# What a small helical binder needs at the face of an MGMT-family DNA-binding domain

The target is a methylated-DNA-[protein]-cysteine S-methyltransferase DNA-binding domain-containing protein from Bacteria candidate phyla.

Target sequence: MSKISDTVLNIVGSIPKGKVASYGQVALMAGFPRGARRVGWILHQLGDNSPWWRIINNSGRISTSCLEHTALLQKELLINEGVRVTNKLKIDIEKYRYRPNSN

Starting binder, 90 residues: MSLAQKILKKIKRGILKPLSKIAENIKKRKKNKKGSKNNYFQRKQFKKFVKFQLKIVKKLYKKGKNLPKYQLEQLKAIIKILKKLLKELE

This is the structural model for those sequences.
Amino acid sequence: MSKISDTVLNIVGSIPKGKVASYGQVALMAGFPRGARRVGWILHQLGDNSPWWRIINNSGRISTSCLEHTALLQKELLINEGVRVTNKLKIDIEKYRYRPNSN
Amino acid sequence: MSLAQKILKKIKRGILKPLSKIAENIKKRKKNKKGSKNNYFQRKQFKKFVKFQLKIVKKLYKKGKNLPKYQLEQLKAIIKILKKLLKELE
Repeated sequence: MSKISDTVLNIVGSIPKGKVASYGQVALMAGFPRGARRVGWILHQLGDNSPWWRIINNSGRISTSCLEHTALLQKELLINEGVRVTNKLKIDIEKYRYRPNSN
Repeated sequence: MSLAQKILKKIKRGILKPLSKIAENIKKRKKNKKGSKNNYFQRKQFKKFVKFQLKIVKKLYKKGKNLPKYQLEQLKAIIKILKKLLKELE
């Protein structure tokens, strides 16, 4: 497991229940400001013991690019945490955004 | 990769991804058509498949009490999804 992967997984693991972050936000926090695809790849390969479902597209949509993460499962996991998810897989990202050091 | 991670990947890949598409197609057909014998048979076979998958996931959840918490949360959500699907197929 690479140092980058550890950093990404630690950041994702710090996101509390009921909060979300974008792939780009995680990439920026990890020191890789244009690494959103890399974050997605890391969560696909190594993320099963992390709250990967709290990571969504910057537009506020559930991503369907990872074979191990389905839209239906991610929606259910987020709803269980009190996050509103529309039938079009849209989330008000600013309402639920993880904001470290502000809470 | 732990055994639980491998099983969880198989469930996501082999069950959840195709089920979301199949469930949408069944809802669409139910809304627009009254049942024929062929549609009834297909629904019944799919319901039997979903019941079987639910039994497997429930067993894994019960036996997997020592699984990491995020894997347990995913199994719990999968059980909820399969139960909802069975209700839609009733």

Everything here, the structures as well as the effects on binding, is computed from structural models; none of it has been measured.

## 1. L16A

We begin in helix 1 of the binder, with the mutation L16A. Predicted affinity is essentially unchanged, so the starting design remains the best design so far.

L16 rests against L73 in a helix of the target. The smaller A16 touches the target's L67 instead, and the binder's R13 also reaches L67. These new contacts may offset the lost leucine bulk. Whatever the balance, the model does not depend on a large side chain here.

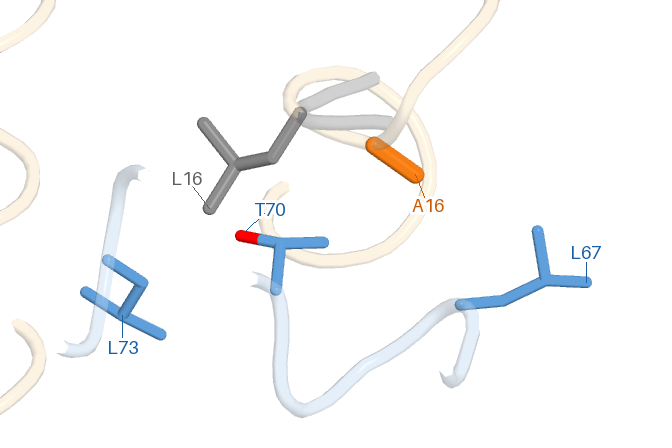
Close-up of L16A with the target's L67, T70 and L73; the old side chain is gray, the new one orange and the target's residues blue. In every panel, a dashed line is a polar contact in that particular model; the discussion ignores those that don't recur across predictions.

## 2. A77G

Now to helix 3 of the binder, and the mutation A77G. This mutant is predicted to bind about as tightly as its parent, and it is not carried forward.

A77 sits against E76 and L77 of the target. G77 has no side chain beyond a hydrogen, and it keeps only faint contact with L73, E76, L77 and N80. Alanine's single methyl group probably contributes little, so removing it costs little.

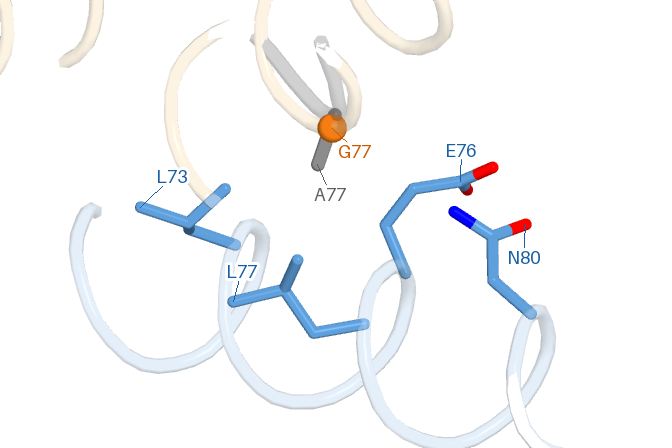
Close-up of A77G with the target's L73, E76, L77 and N80.

## 3. P68E + Q74L + A77H

Three mutations arrive together: P68E in the loop before helix 3, and Q74L and A77H within that helix. The mutant is expected to reduce affinity by a large margin, and the best design so far stays as it was.

Before the change, P68 touches the target's N49, and A77 lies on E76 and L77. Q74 does more: it packs against W52 and W53, hydrogen-bonds to W52, and hydrogen-bonds to the backbone of D48. Leucine cannot form those side-chain hydrogen bonds, which may be part of the problem. But the model finds no reliable placement for this mutant, so its new contacts cannot be read, and the blame cannot be divided among the three.

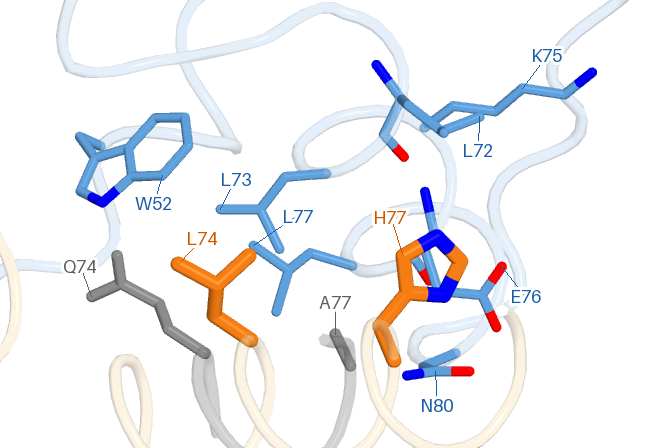
Close-up of Q74L and A77H, with the mutant laid onto the earlier design's pose, and the target's W52, L72, L73, K75, E76, L77 and N80.

## 4. Q71N

The next mutation, Q71N, shortens a side chain in helix 3 but keeps its amide. Predicted affinity holds steady, and the mutant is set aside.

Q71 only grazes D48 and N49 in a target loop, and N71 does the same. With the same chemistry and equally light contact, little difference is to be expected.

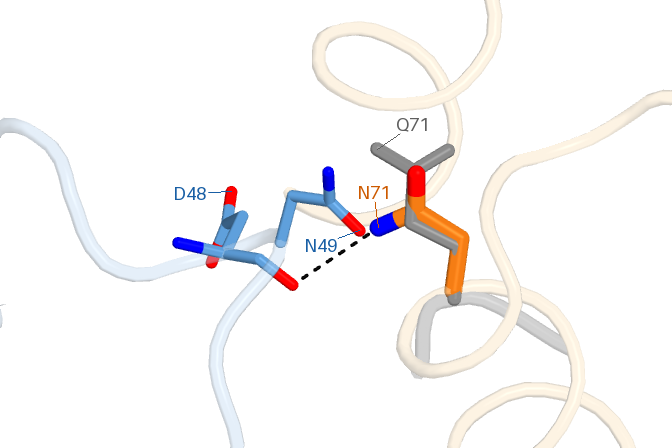
Close-up of Q71N with the target's D48 and N49.

## 5. S20G + E73M + I81V

This mutant combines S20G in helix 1 with E73M and I81V in helix 3. It is predicted to bind no more tightly and no more weakly than the best design so far, which therefore stands.

S20 has a glancing contact with the target's L72, and G20 loses it. At position 73, methionine still packs on W53, as glutamate did. V81 keeps L72 and E76 but gives up I81's contact with L73. The main contacts largely survive, which fits the flat result, though small gains and losses could be cancelling within the trio.

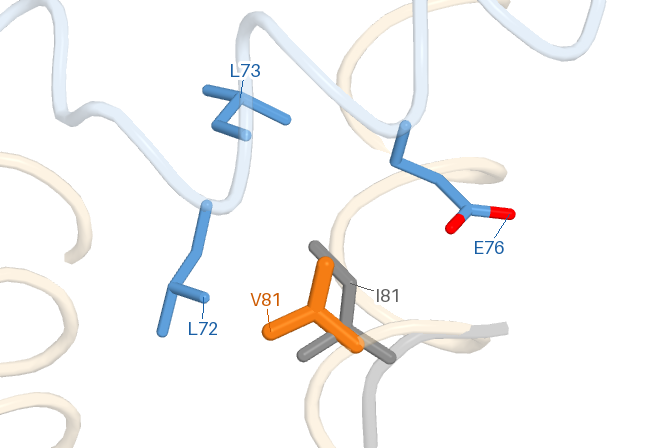
Close-up of I81V with the target's L72, L73 and E76.

## 6. L60A + Y70A + K80Q

Here we have L60A in helix 2, with Y70A and K80Q in helix 3. Together they are expected to enhance affinity, and this mutant becomes the best design so far. All three mutations are carried forward.

Position 60 has no steady contact with the target before or after. Y70 packs on N49, S50, P51 and W53; the much smaller A70 keeps all of these except P51. Q80 retains K80's contacts, packing on E76 and hydrogen-bonding to N80. Elsewhere, the binder's Q71 gains a hydrogen bond to N49. Perhaps removing the bulky tyrosine gives Q71 room to do this, but this trial alone cannot say which mutation helps.

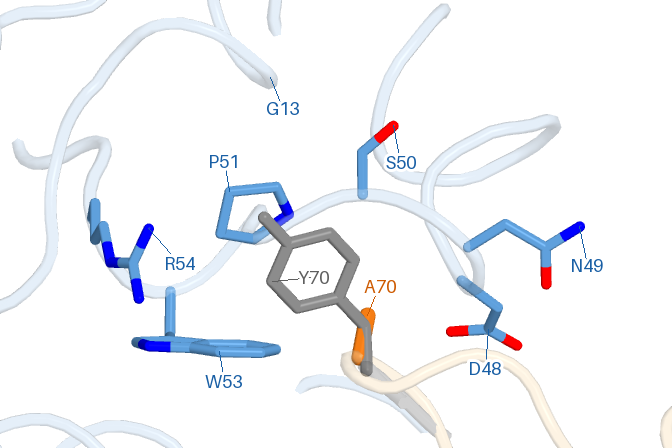
Close-up of Y70A with the target's G13, D48, N49, S50, P51, W53 and R54.

## 7. Q80E

Starting from that improved design, Q80E swaps a neutral amide for a negative charge. The mutant is predicted to bind more weakly, so Q80 stays.

Q80 packs on the target's E76 and hydrogen-bonds to N80. E80 still touches E76 but loses the hydrogen bond. Two negative side chains now sit side by side, and their repulsion likely adds to the cost.

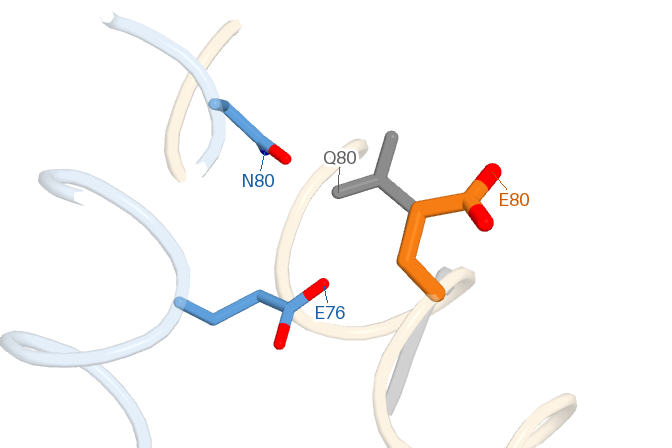
Close-up of Q80E with the target's E76 and N80.

## 8. R13K + S20F + I81Y

This trio is R13K and S20F in helix 1, plus I81Y in helix 3. Predicted affinity falls sharply, and none of the three is kept.

R13 packs on E68 of the target and forms a salt bridge with it; K13 makes no steady contact. F20 gains H69 and L72. Y81 holds only E76, where I81 also covered L72 and L73. The binder's L16, K17 and Q80 lose contacts too. The large new aromatics may be pushing the helices out of their fit, but the separate contributions remain unknown.

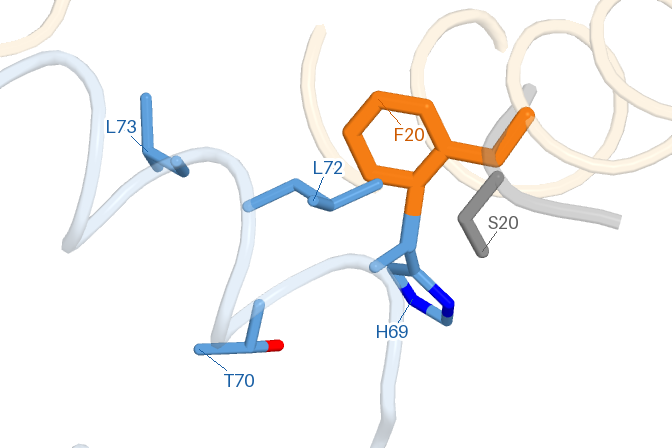
Close-up of S20F with the target's H69, T70, L72 and L73.

## 9. E73P

A single mutation again: E73P, in helix 3. The mutant is expected to reduce affinity, and E73 is retained.

Both E73 and P73 pack on the target's W53, so the listed contact does not explain the drop. A likely reason lies in the binder itself: proline fits poorly inside a helix, and this helix carries much of the interface.

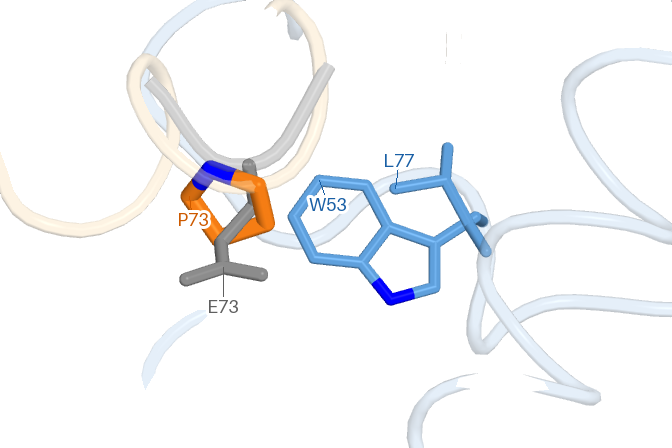
Close-up of E73P with the target's W53 and L77.

## 10. K12E

In helix 1, K12E reverses a charge. The mutant is predicted to bind more weakly, and the best design so far keeps its lysine.

K12 makes a salt bridge with the target's D48 and packs on E68 and L73. E12 abandons all three and turns to H69, which it packs against and hydrogen-bonds. The binder's K17 also loses L67. Since D48 and E68 are both acidic, a negative side chain is probably unwelcome here.

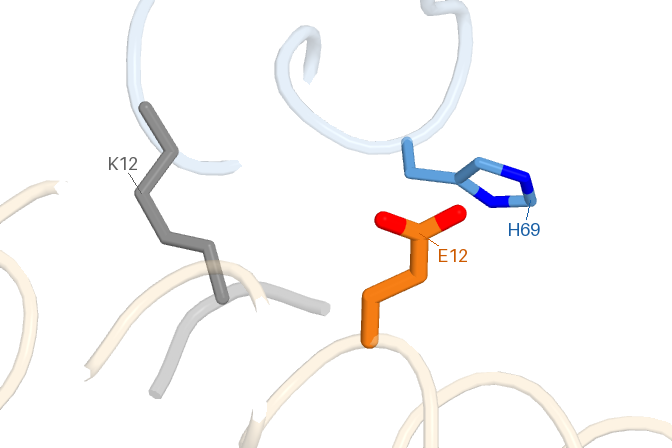
Close-up of K12E, with the old binder laid onto the new pose, and the target's H69.

## 11. R13Y + A77R + K84R

The next mutant joins R13Y in helix 1 to A77R and K84R in helix 3. Predicted affinity falls by a large margin, and the design is rejected.

The parent has R13 paired with E68, A77 against E76 and L77, and K84 in a salt bridge with E76. For the mutant, the modelled complex is too uncertain to list replacements. Tyrosine lacks the positive charge that pairs with E68, which may hurt, but the effects of the three changes cannot be separated.

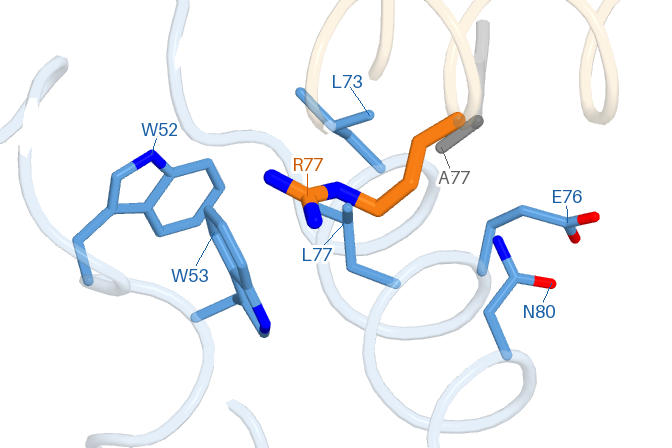
Close-up of A77R, with the mutant laid onto the earlier design's pose, and the target's W52, W53, L73, E76, L77 and N80.

## 12. Q74F

Q74F tests position 74 alone. The mutant is expected to reduce affinity strongly, so the glutamine remains.

F74 still packs on W52, W53 and L77 of the target and even adds L73. What disappears are Q74's hydrogen bonds to W52 and to the backbone of D48. The whole pose shifts: E73 gains a salt bridge with R54, while K17 loses L67 and A77 loses E76. Extra aromatic contact apparently does not repay the lost polar bonds.

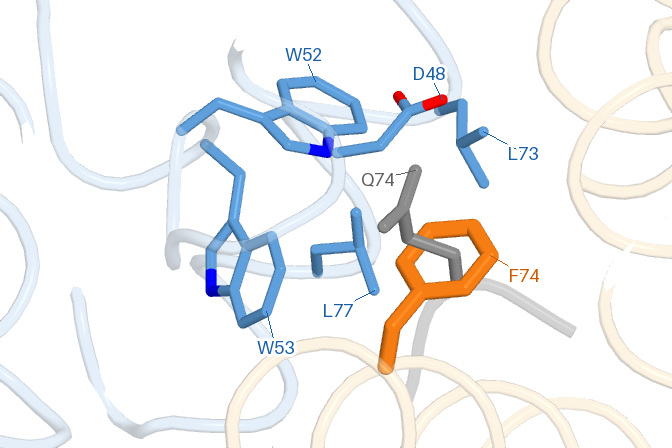
Close-up of Q74F with the target's D48, W52, W53, L73 and L77.

## 13. K9E + K12R + K17R

All three mutations lie in helix 1: K9E, K12R and K17R. Together they are predicted to bind more weakly, and the parent is kept.

K9 lightly touches Q45, D48 and E68 of the target; E9 has no steady contact. R12 preserves the salt bridge with D48 and the packing on L73 but loses E68. R17 still packs on L67. Placing a negative charge near D48 and E68 is a plausible cost, though K12R may contribute as well.

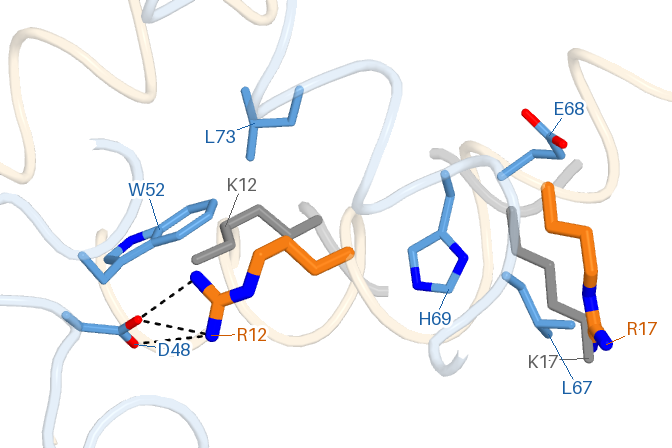
Close-up of K12R and K17R with the target's D48, W52, L67, E68, H69 and L73.

## 14. R13K + A70G + Q71K

This mutant has R13K in helix 1 and the neighbours A70G and Q71K in helix 3. Its predicted affinity is far lower, and the best design so far does not change.

K71 gains a salt bridge with D48 and a hydrogen bond to that residue's backbone, but gives up Q71's bond to N49. K13 loses E68, and G70 barely meets W53. Q74 loses both its hydrogen bonds, and E73 loses W53. One new charge pair seems unable to make up for so much lost contact.

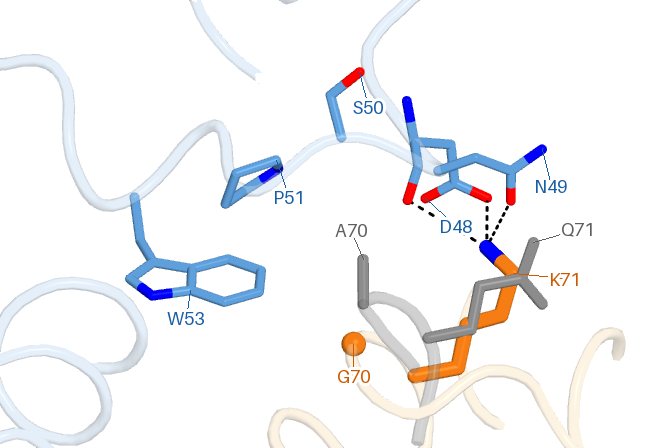
Close-up of A70G and Q71K with the target's D48, N49, S50, P51 and W53.

## 15. P68L + E73R + K84E

We turn to P68L in the loop, with E73R and K84E in helix 3. The mutant is expected to reduce affinity greatly and is not adopted.

In the parent, P68 touches N49, E73 packs on W53, and K84 forms a salt bridge with E76. E84 would put a negative charge where the target is also negative, a likely penalty. Beyond that, the predicted placement is not dependable, and no single mutation can be held responsible.

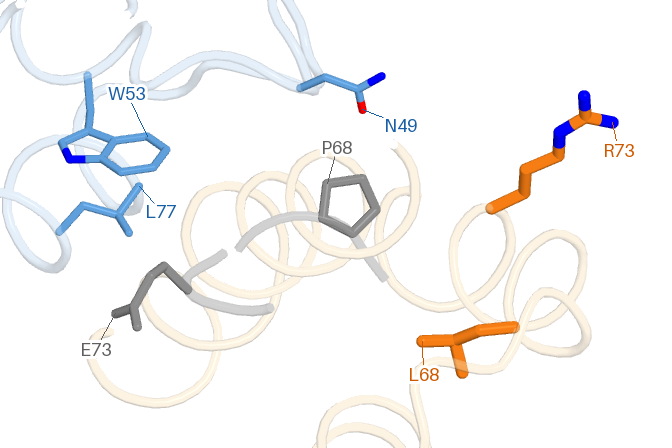
Close-up of P68L and E73R, with the mutant laid onto the earlier design's pose, and the target's N49, W53 and L77.

## 16. K17R + Q74W + A77N

K17R in helix 1 comes with Q74W and A77N in helix 3. Again predicted affinity drops steeply, and the parent survives intact.

K17 packs on L67, Q74 bonds to W52 and the D48 backbone, and A77 nestles against E76 and L77. Tryptophan is far bulkier than glutamine and may not fit this site, but the model gives no trustworthy arrangement to confirm that.

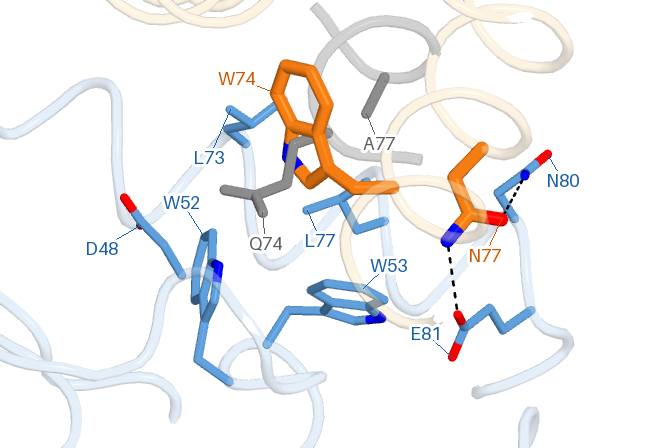
Close-up of Q74W and A77N with the target's D48, W52, W53, L73, L77, N80 and E81.

## 17. Q80K

Q80K restores the starting design's lysine while leaving A60 and A70 in place. The mutant is predicted to bind more weakly, and Q80 is kept.

The contacts do not reveal why: K80 still packs on E76 and hydrogen-bonds to N80, just as Q80 does. The comparison is useful all the same. It suggests that K80Q contributes to the gain seen when it arrived with L60A and Y70A.

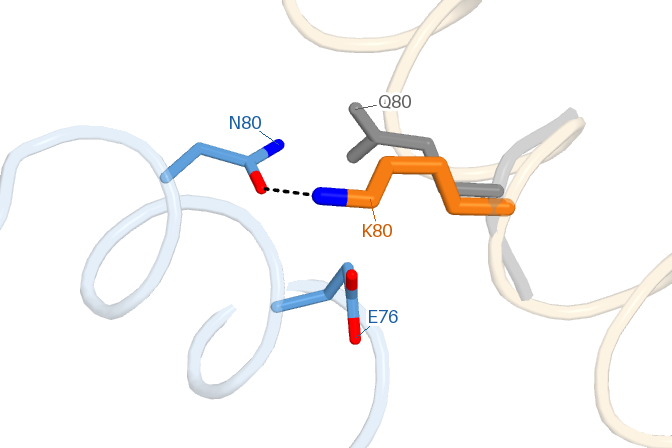
Close-up of Q80K with the target's E76 and N80.

## 18. L8F

Near the start of helix 1, L8F exchanges one nonpolar side chain for a larger, aromatic one. Predicted affinity rises, and this mutant becomes the best design so far, carrying F8 forward.

L8 has no steady contact with the target. F8 packs on D48, probably because the larger ring extends further. As a single mutation, it earns the credit on its own.

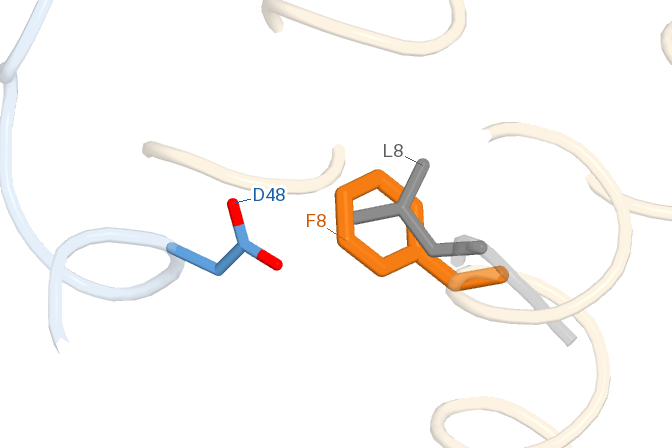
Close-up of L8F with the target's D48.

## 19. K12R

K12R now returns alone, in the presence of F8. The mutant is expected to reduce affinity, and K12 stays.

R12 keeps the salt bridge with D48 and the packing on E68, but not K12's hydrogen bond to the backbone of E68. Around it, F8 loses its contact with D48, and Q74 loses its hydrogen bond to the D48 backbone. Charge is conserved, so the larger arginine may be disturbing its neighbours.

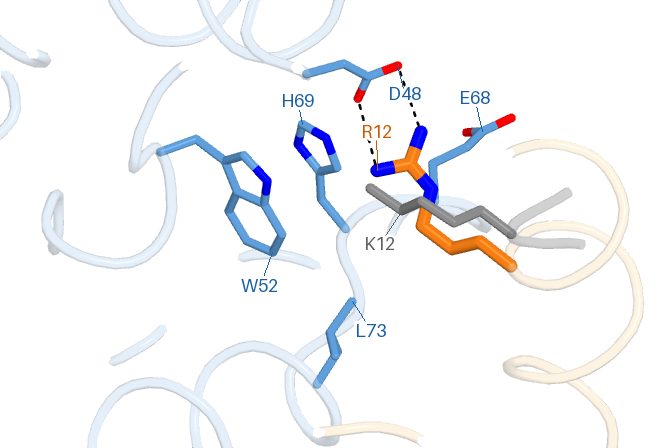
Close-up of K12R with the target's D48, W52, E68, H69 and L73.

## The final design

The best design overall is the one reached with L8F. It differs from the start by L8F, L60A, Y70A and K80Q, and is predicted to bind far more tightly than the starting design, with a confidently modelled interface.

Final binder: MSLAQKIFKKIKRGILKPLSKIAENIKKRKKNKKGSKNNYFQRKQFKKFVKFQLKIVKKAYKKGKNLPKAQLEQLKAIIQILKKLLKELE

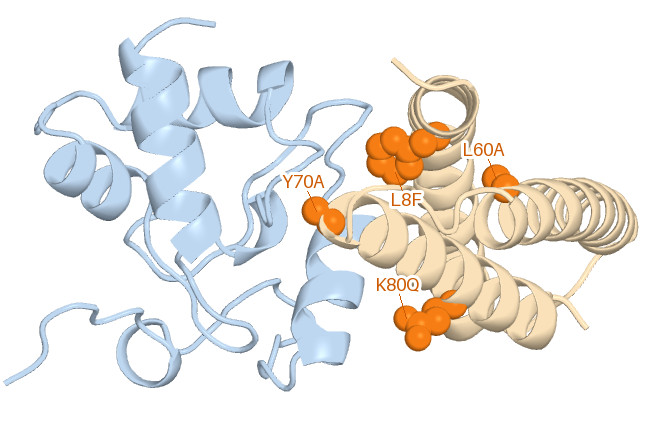
The whole final complex, with the target in pale blue, the binder in pale orange, and the side chains that differ from the start as orange spheres.

## What this target wants from a binder

The predictions favor two helices working together. Helix 1 should bring positive charge to the target's acidic D48 and E68. At position 12, lysine is preferred: glutamate and arginine each do worse alone. At 13, arginine pairs with E68; every mutant lacking it falls far behind, though always with other changes. Position 8 rewards phenylalanine, while position 16 tolerates alanine.

In helix 3, Q74 looks central. It packs on the target's W52 and W53 while hydrogen-bonding to W52 and the D48 backbone. Phenylalanine fails there alone, and leucine and tryptophan fail in company, so the advice is to keep the polar glutamine. Position 80 favors neutral glutamine over glutamate or lysine, even though the contacts do not explain lysine's deficit.

Small residues suit positions 70 and 77. Alanine at 70 belongs to an improved trio, but glycine there appears in a much weaker one. At 77, glycine is tolerated, whereas the larger histidine, arginine and asparagine occur only in mutants that do far worse. At 81, isoleucine covers L72, L73 and E76; valine is tolerated in combination, and tyrosine appears in a failure.

Avoid proline at 73, within the helix. Be wary, too, of changing K84, which pairs with E76, or P68, which touches N49: both have been tested only in groups that fare badly, so their own weight remains uncertain.